Substitutions in an antibody Fv against a Sphingomonadales fibrillin

The target is fibrillin from Sphingomonadales, with this sequence: MADVAALKVELISVASQTDNGFEAGGAAVDRIKVLSAALESANPTPDPAQQAEMLRGRWQLLYSSFGLERETTLARLSFNVLPKIGVRVNSVWQEVQPERALYDNIVECEEGPVIVEGRYAAQSGSRLGVEFYRAFSVLGMDHYDGAIDNGKIPSLHSDVTFLDRDFRLNRGGFGNLYVLQLIDRSPSVWSRDL

Its site spans strands and adjoining loops, mixing hydrophobic patches with acidic side chains.

The binder, an antibody Fv, starts as: VH: EVQLLESGGGLVQPGGSLRLSCAASGFDFVNYLMAWVRQAPGKGLEWVSRIGIFTDKKHYADSVKGRFTISRDNSKNTLYLQMNSLRAEDTAVYYCAGFGYVVVKKKGKKKKILVGHWGQGTLVTVSS VL: DIQMTQSPSSLSASVGDRVTITCRASQSVYNYLAWYQQKPGKAPKLLIYKTSILQTGVPSRFSGSGSGTEFSLTISGLQPDDFATYYCQQFFSKKWTFGQGTKVEIK

Co-folded model of the target and the binder:
């Protein structure tokens, strides 16, 4: 029987050394694949997408296997509703608030944050359907915001493949892996009324 | 040498108009957010208006909305404030300010920092 | 509009003292708060950006802290050059607002 605690500790250690995946060499990538698969096969939480209280909180992204760029733009981070202004990504975290169906991605950039506001619903025991509707950023002293037209972007999903009280693995489209660690269960410091 | 030089202030009667200019040099004006901030005699700072890098992004304090128009000419490195329907309470020193990023070396590595540049102001007096 | 309220309105302190100026916002401005120093007859100078980031050339005796609705500017070891009026300013909203100012006088 796999030692879930030991596998989790090792995955957190390896993932944390990749700087969100930006600095992941081939050996780290291979090890993360092995560790995540082992954890997913030993998931302690049945129907993880339906576990509202375990999903609640602010979650630090440790590793993303695809789609995260170190140098990018507000436009690319926001489904093209914000201007094409260059930014450098430092870290990403996510807020989940089940009673409000809130599912926000917060991209911390050197120039300032980019907040992509969304909502979610459990579509199955493991699948979260996700719909983003607004993005905003405060860069320098300036404010940018835009409404995301849900009819103009594909439906998104995120499968919760491992969940315990302070750690989760998610898989998005094309099997992209996201490794997330709980920061805390406090409410967001970001206003949704910007 | 960074410089912001305001001009166009003076004495004007209530209901009158003035156009303030702010000539910028020594920094990458086109990539700076520009603002007007005023200070009535003996009073604190009051934000008046700002214009972003994209010239269609303009914002105004409620006290001046509809009467004042901010604009910029990036080819001349100049910020403007058109002030119409002036009132006695518009009497103030008007400061031009600019905010943007510069790259500096700190402890042997390059880093983007936010800086703010201010002019010395131009006095507008609205009096009968 | 987001109202910014500074406390105290003025203070007198001796060289070497630790002084603290507070700024309260009428609603959360998160960490989108700046501090300015203004000396008599001069333009304001940006002192601190985003609550706690000191501007180039600002002495390390200046520090900023807080979040949400409560913010502080602290001067540790007050110097004669610190005689000035200090303003907080929120830039969370599209409409910027300043606090009313705090005048710091050296005894």
């Amino acid at each position: 029987m796999a030692d879930v605690a030991a596998l989790k500790v090792e995955l957190i250690s390896v993932a944390s050394q990749t700087d969100n995946g930006f600095e992941a060499g081939g050996a780290a990538v291979d090890r993360i694949k092995v560790l995540s698969a082992a954890l997913e096969s030993a998931n302690p939480t049945p129907d993880p997408a339906q576990q509202a209280e375990m999903l609640r909180g602010r979650w630090q992204l440790l590793y993303s296997s695809f789609g995260l760029e170190r140098e990018t733009t507000l436009a690319r981070l926001s489904f093209n509703v914000l201007p094409k202004i260059g930014v450098r990504v430092n870290s990403v975290w996510q807020e989940v608030q089940p009673e409000r169906a809130l599912y926000d991605n917060i991209v911390e950039c050197e120039e300032g944050p980019v907040i992509v506001e969304g909502r979610y619903a459990a579509q199955s025991g493991s699948r979260l359907g996700v719909e983003f509707y607004r993005a905003f950023s405060v860069l320098g002293m300036d404010h940018y915001d835009g409404a995301i037209d849900n009819g103009k972007i594909p439906s998104l999903h995120s499968d919760v493949t491992f969940l315990d009280r302070d750690f989760r693995l998610n898989r998005g489209g094309f099997g992209n892996l996201y490794v997330l660690q709980l920061i805390d269960r406090s409410p967001s410091v970001w206003s949704r009324d910007l | 040498e960074v410089q912001l030089l305001e001009s166009g202030g003076g004495l004007v009667q209530p209901g009158g108009s003035l156009r303030l200019s702010c000539a910028a040099s020594g920094f990458d004006f086109v990539n700076y957010l520009m603002a007007w901030v005023r200070q009535a005699p003996g009073k604190g700072l009051e934000w008046v208006s700002r214009i972003g890098i994209f010239t269609d992004k303009k914002h105004y304090a409620d006290s001046v909305k509809g009467r004042f128009t901010i604009s910029r000419d990036n080819s001349k490195n100049t910020l403007y404030l058109q002030m119409n329907s002036l009132r006695a309470e518009d009497t103030a020193v008007y400061y031009c300010a600019g905010f943007g990023y510069v790259v500096v070396k700190k402890k042997g590595k390059k880093k983007k920092i936010l800086v703010g540049h201010w002019g010395q102001g131009t006095l507008v007096t609205v009096s009968s | 509009d987001i109202q910014m309220t500074q406390s105290p309105s003025s203070l007198s302190a001796s060289v070497g003292d630790r002084v603290t100026i507070t700024c309260r916002a009428s609603q959360s401005v998160y960490n989108y708060l700046a501090w300015y120093q203004q000396k008599p007859g001069k333009a304001p100078k940006l002192l601190i950006y985003k609550t706690s980031i000191l501007q180039t050339g600002v002495p390390s005796r200046f520090s900023g802290s807080g979040s949400g609705t409560e913010f502080s500017l602290t001067i540790s070891g007050l110097q004669p050059d610190d005689f000035a009026t200090y303003y907080c300013q929120q830039f969370f909203s599209k409409k910027w607002t300043f606090g009313q100012g705090t005048k710091v006088e050296i005894k």

The prefixes H: and L: mark the binder's heavy and light chains, each numbered sequentially, and unprefixed residues belong to the target. At the outset, hydrophobic binder residues surround M141, H:R50 and H:K57 form salt bridges with D142, and the light chain reaches the loop around W190. Every structure and outcome here is a prediction, and none rests on a binding measurement. Each variant is built from and compared with the incumbent, the best design so far.

(1) The first variant combines L to R at position H:114 with F to L at position L:92. Computed binding drops sharply, and the starting design stays. Originally H:L114 rests against G140, and L:F92 against S191 and L194. The variant cannot be placed reliably on the target, so contacts cannot explain the loss or assign it to either substitution.

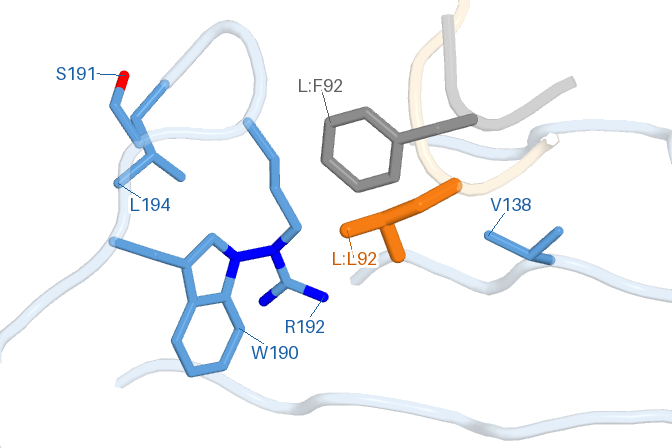
F to L at position L:92, with the old side chain gray, the new one orange, and target residues including W190, S191 and L194 blue. Each close-up shows one of several predicted models, with close polar atoms joined by dashes; the text counts only contacts that most of the models share.

(2) G to S at position H:52 comes with F to Y at position L:91. Predicted binding is stronger, making this variant the incumbent. The serine grazes D142, as the glycine did, and also Y144. The ring at L:91 keeps M141 but trades V138 for G140, while L:Y49 loses its hold on G140. These modest shifts do not clearly explain the gain, and neither substitution can be credited alone.

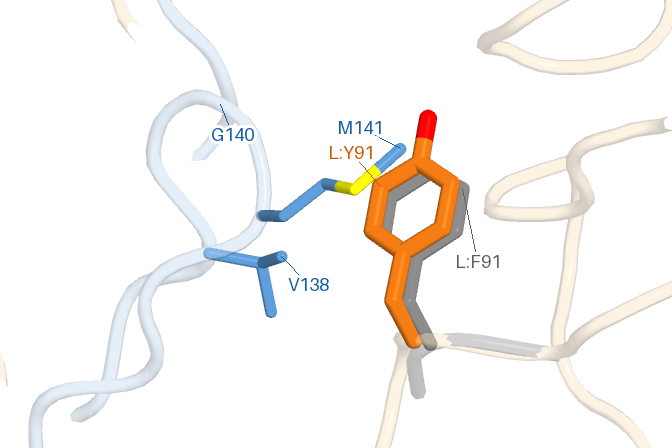
F to Y at position L:91, beside V138, G140 and M141.

(3) F to W at position H:54 leaves computed binding about level, and the phenylalanine stays. The larger ring in CDR-H2 still lies against I85 and Y144 but gives up P83. Hydrogen bonds appear elsewhere, from L:Q27 to S191 and from the L:Y91 backbone to H143, without net benefit.

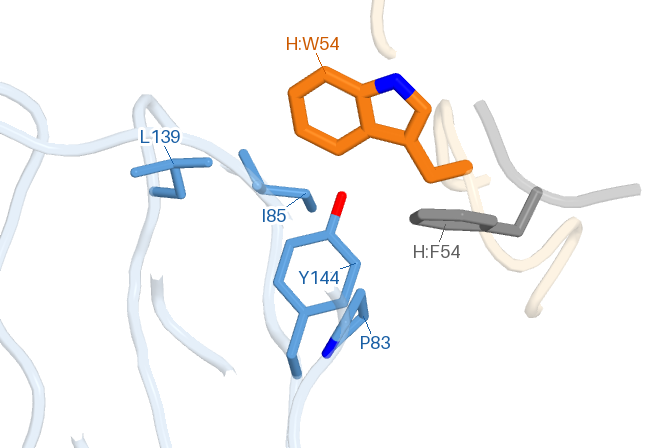
F to W at position H:54, near P83, I85 and Y144.

(4) With Y to L at position H:101 and F to I at position L:92, computed binding goes up, and both are carried forward. H:L101 gives up the tyrosine's hydrogen bonds to the E111 and G140 backbones, but its packing extends from G140 to E111 and L139. L:I92 retains the incumbent's contacts with F136 and L194, exchanges V138 for W190, and adds a backbone hydrogen bond to H143. Branched aliphatic side chains may fit these surfaces better than rings, though their separate contributions are unknown.

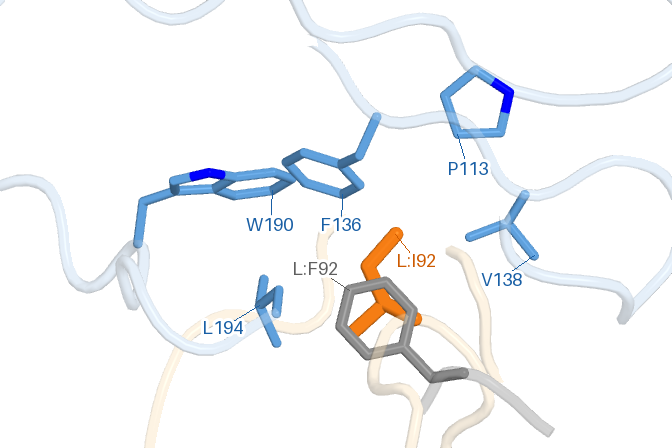
F to I at position L:92, among F136, V138, W190 and L194.

(5) Y to R at position L:91 makes predicted binding much weaker, so the tyrosine is kept. The arginine preserves contact with M141 and even adds hydrogen bonds to G140 and H143, while H:K57 loses a salt bridge with D145. A plausible cause is the cost of stripping water from a charged group in the hydrophobic cluster around M141, which new hydrogen bonds need not repay.

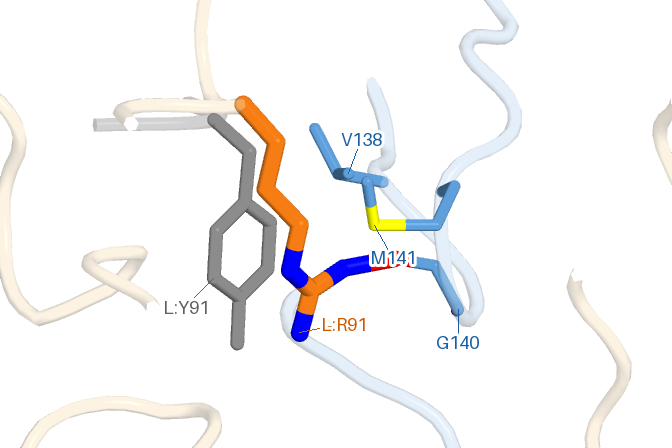
Y to R at position L:91, with V138, G140 and M141.

(6) This variant pairs S to Y at position H:52 with L to M at position H:114. Computed binding goes down, and the incumbent stands. The methionine covers G140 and M141 just as the leucine does. H:S52, however, hydrogen bonds to D142 in the incumbent, whereas the tyrosine only brushes it. D142 also loses its salt bridge with H:R50 and its bond to the H:I53 backbone. Crowding by the ring is a likely explanation, although the methionine cannot be cleared.

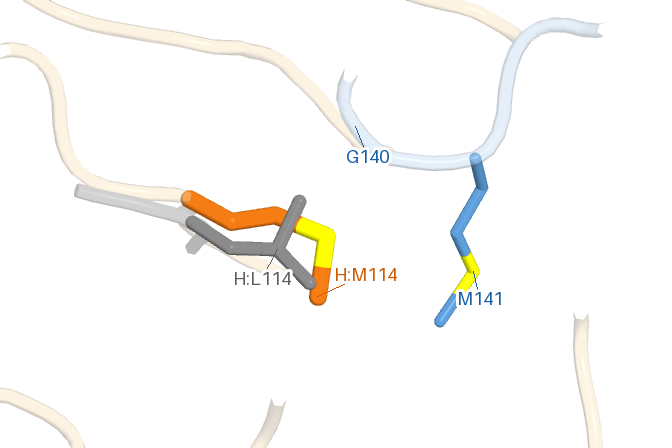
L to M at position H:114, next to G140 and M141.

(7) Y to F at position L:30 and S to D at position L:93 together make little difference to predicted binding, and neither is adopted. Without its hydroxyl, the ring still meets W93 and W190 but cannot hydrogen bond to E95. The aspartate turns the serine's glancing contacts into a backbone hydrogen bond to H143 and packing against L194. Gains and losses may cancel.

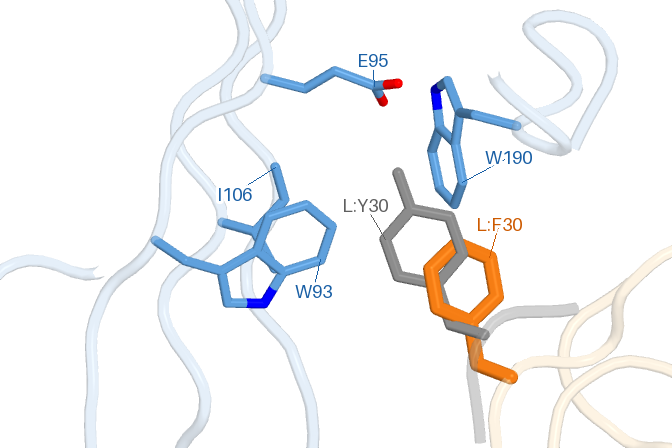
Y to F at position L:30, near W93, E95 and W190.

(8) Y to L at position L:32 raises computed binding greatly, giving a new incumbent. The tyrosine hydrogen bonds to E108 and touches P113; the leucine forgoes that bond and settles against both P113 and V138. Nearby in CDR-L1, L:S28 gains hydrogen bonds to the V189 and W190 backbones. A compact nonpolar side chain appears to suit this hydrophobic patch and may let the whole loop seat more closely.

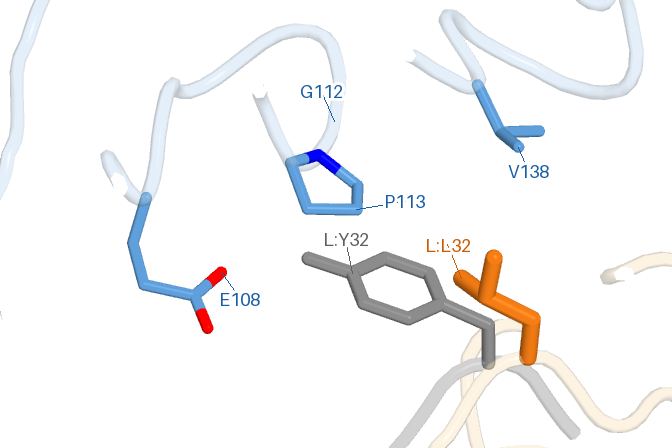
Y to L at position L:32, beside E108, P113 and V138.

(9) Y to L at position L:30 is combined with L to Y at position L:32. Predicted binding is weaker, and both are discarded. In the incumbent, L:Y30 hydrogen bonds to W93 and E108 and lies against P113 and V189, whereas leucine there reaches only W190. The restored L:Y32 loses V138. Variant 8 suggests that this reversal is costly, but the share due to L:30 is uncertain.

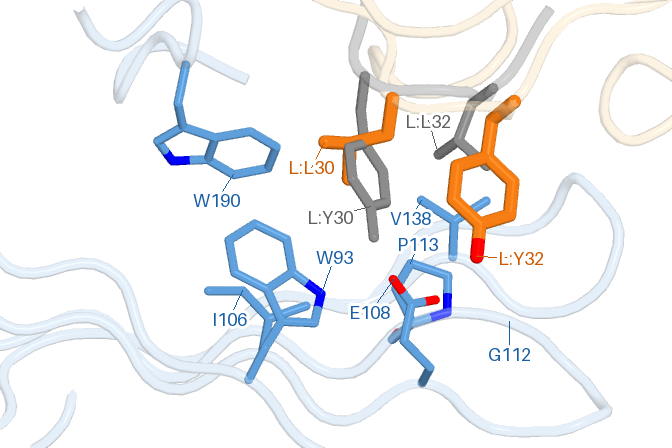
Y to L at position L:30 and L to Y at position L:32, with W93, E108, P113, V138 and W190.

(10) After I to A at position H:53 and F to H at position H:54, computed binding is essentially unchanged, and the incumbent remains. H:53 bonds to D142 through its backbone, which alanine supplies equally well. The histidine ring takes over the phenylalanine's contacts with I85 and Y144.

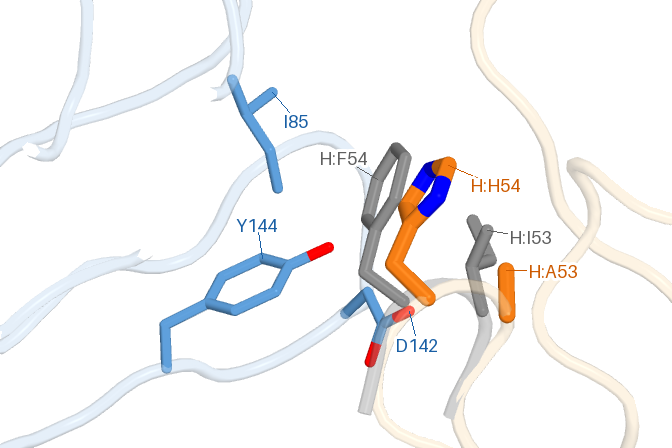
I to A at position H:53 and F to H at position H:54, near I85, D142 and Y144.

(11) F to W at position H:54, now made in the current incumbent, again leaves predicted binding about the same and is not retained. Either ring covers I85 and Y144, so the extra bulk seems to find nothing more to grip.

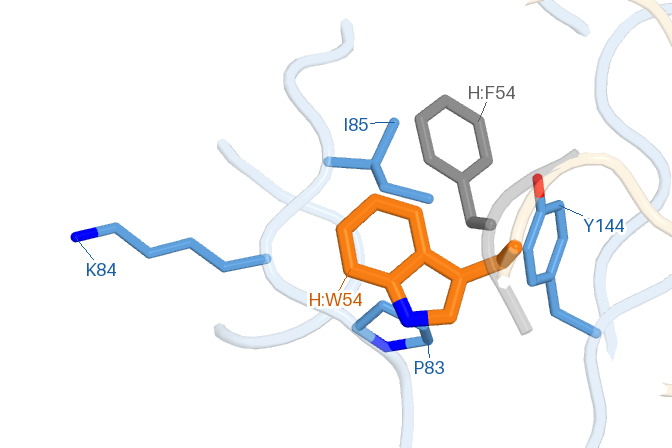
F to W at position H:54, alongside P83, K84, I85 and Y144.

(12) S to R at position L:28 accompanies K to R at position L:94. Computed binding holds steady, and the incumbent is kept. L:R28 stays against V189 and W190 but hydrogen bonds to the backbones of S188 and S191 instead. L:R94 reproduces the lysine's contact with H143 and salt bridge with D145. Both look like exchanges of equivalent interactions.

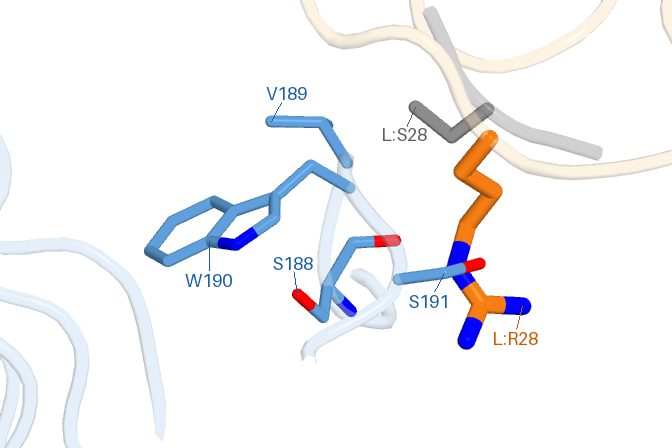
S to R at position L:28, by S188, V189, W190 and S191.

(13) Y to W at position L:91 weakens predicted binding, so the tyrosine stays. Tryptophan keeps the M141 and H143 contacts and adds a hydrogen bond to the G140 backbone, but it loses V138, and H:L101 parts from L139. The indole is probably too large to fit without disturbing its neighbors.

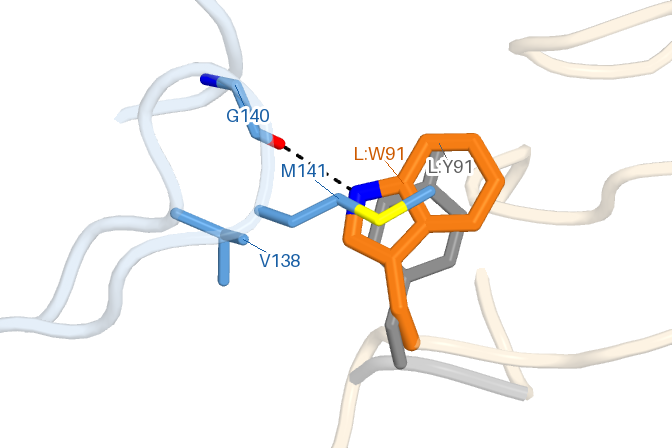
Y to W at position L:91, near V138, G140 and M141.

(14) Y to W at position L:30 has no appreciable effect on computed binding and is set aside. The tyrosine's hydrogen bonds disappear, yet the indole still covers W93, E108 and P113, with I106 replacing V189. Broad aromatic packing may compensate for the lost polar contacts.

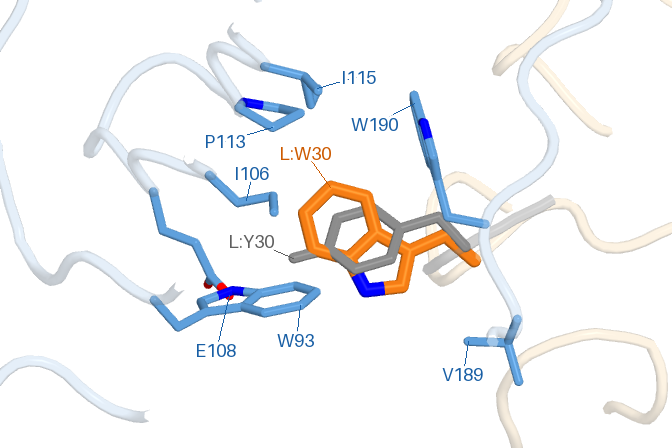
Y to W at position L:30, among W93, I106, E108 and P113.

The best design overall is variant 8, which carries H:S52, H:L101, L:L32, L:Y91 and L:I92. Its predicted binding is much stronger than that of the start, and its interface is modelled with confidence.

Its sequence is: VH: EVQLLESGGGLVQPGGSLRLSCAASGFDFVNYLMAWVRQAPGKGLEWVSRISIFTDKKHYADSVKGRFTISRDNSKNTLYLQMNSLRAEDTAVYYCAGFGLVVVKKKGKKKKILVGHWGQGTLVTVSS VL: DIQMTQSPSSLSASVGDRVTITCRASQSVYNLLAWYQQKPGKAPKLLIYKTSILQTGVPSRFSGSGSGTEFSLTISGLQPDDFATYYCQQYISKKWTFGQGTKVEIK

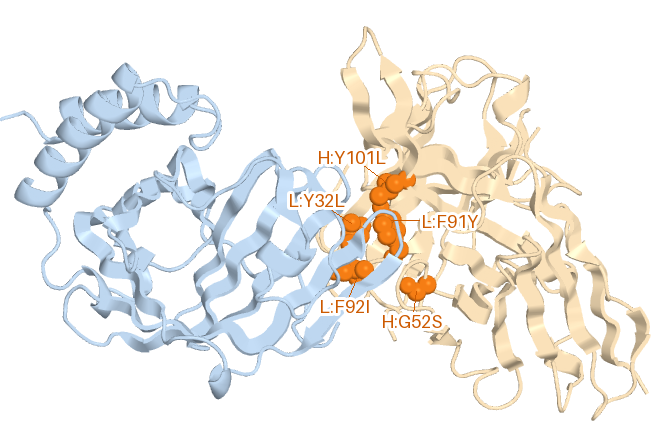
The whole final complex, with the target pale blue, the binder pale orange, and side chains that differ from the start as orange spheres.

Against this target, the predictions favor close hydrophobic packing bordered by polar contacts. The clearest preference is for leucine over tyrosine at L:32, against P113 and V138. M141 is enclosed by H:F99, H:L114, L:W96 and a medium-sized ring at L:91, and aliphatic residues at H:101 and L:92 are favored as a pair. At the acidic positions, H:R50 and a small polar H:52 engage D142, H:K112 meets E111, and lysine or arginine at L:94 meets D145. Several aromatic side chains serve at L:30 and H:54. The predictions argue against charge or extra bulk at L:91 and, less certainly because they come from paired substitutions, against a large ring at H:52 or arginine at H:114.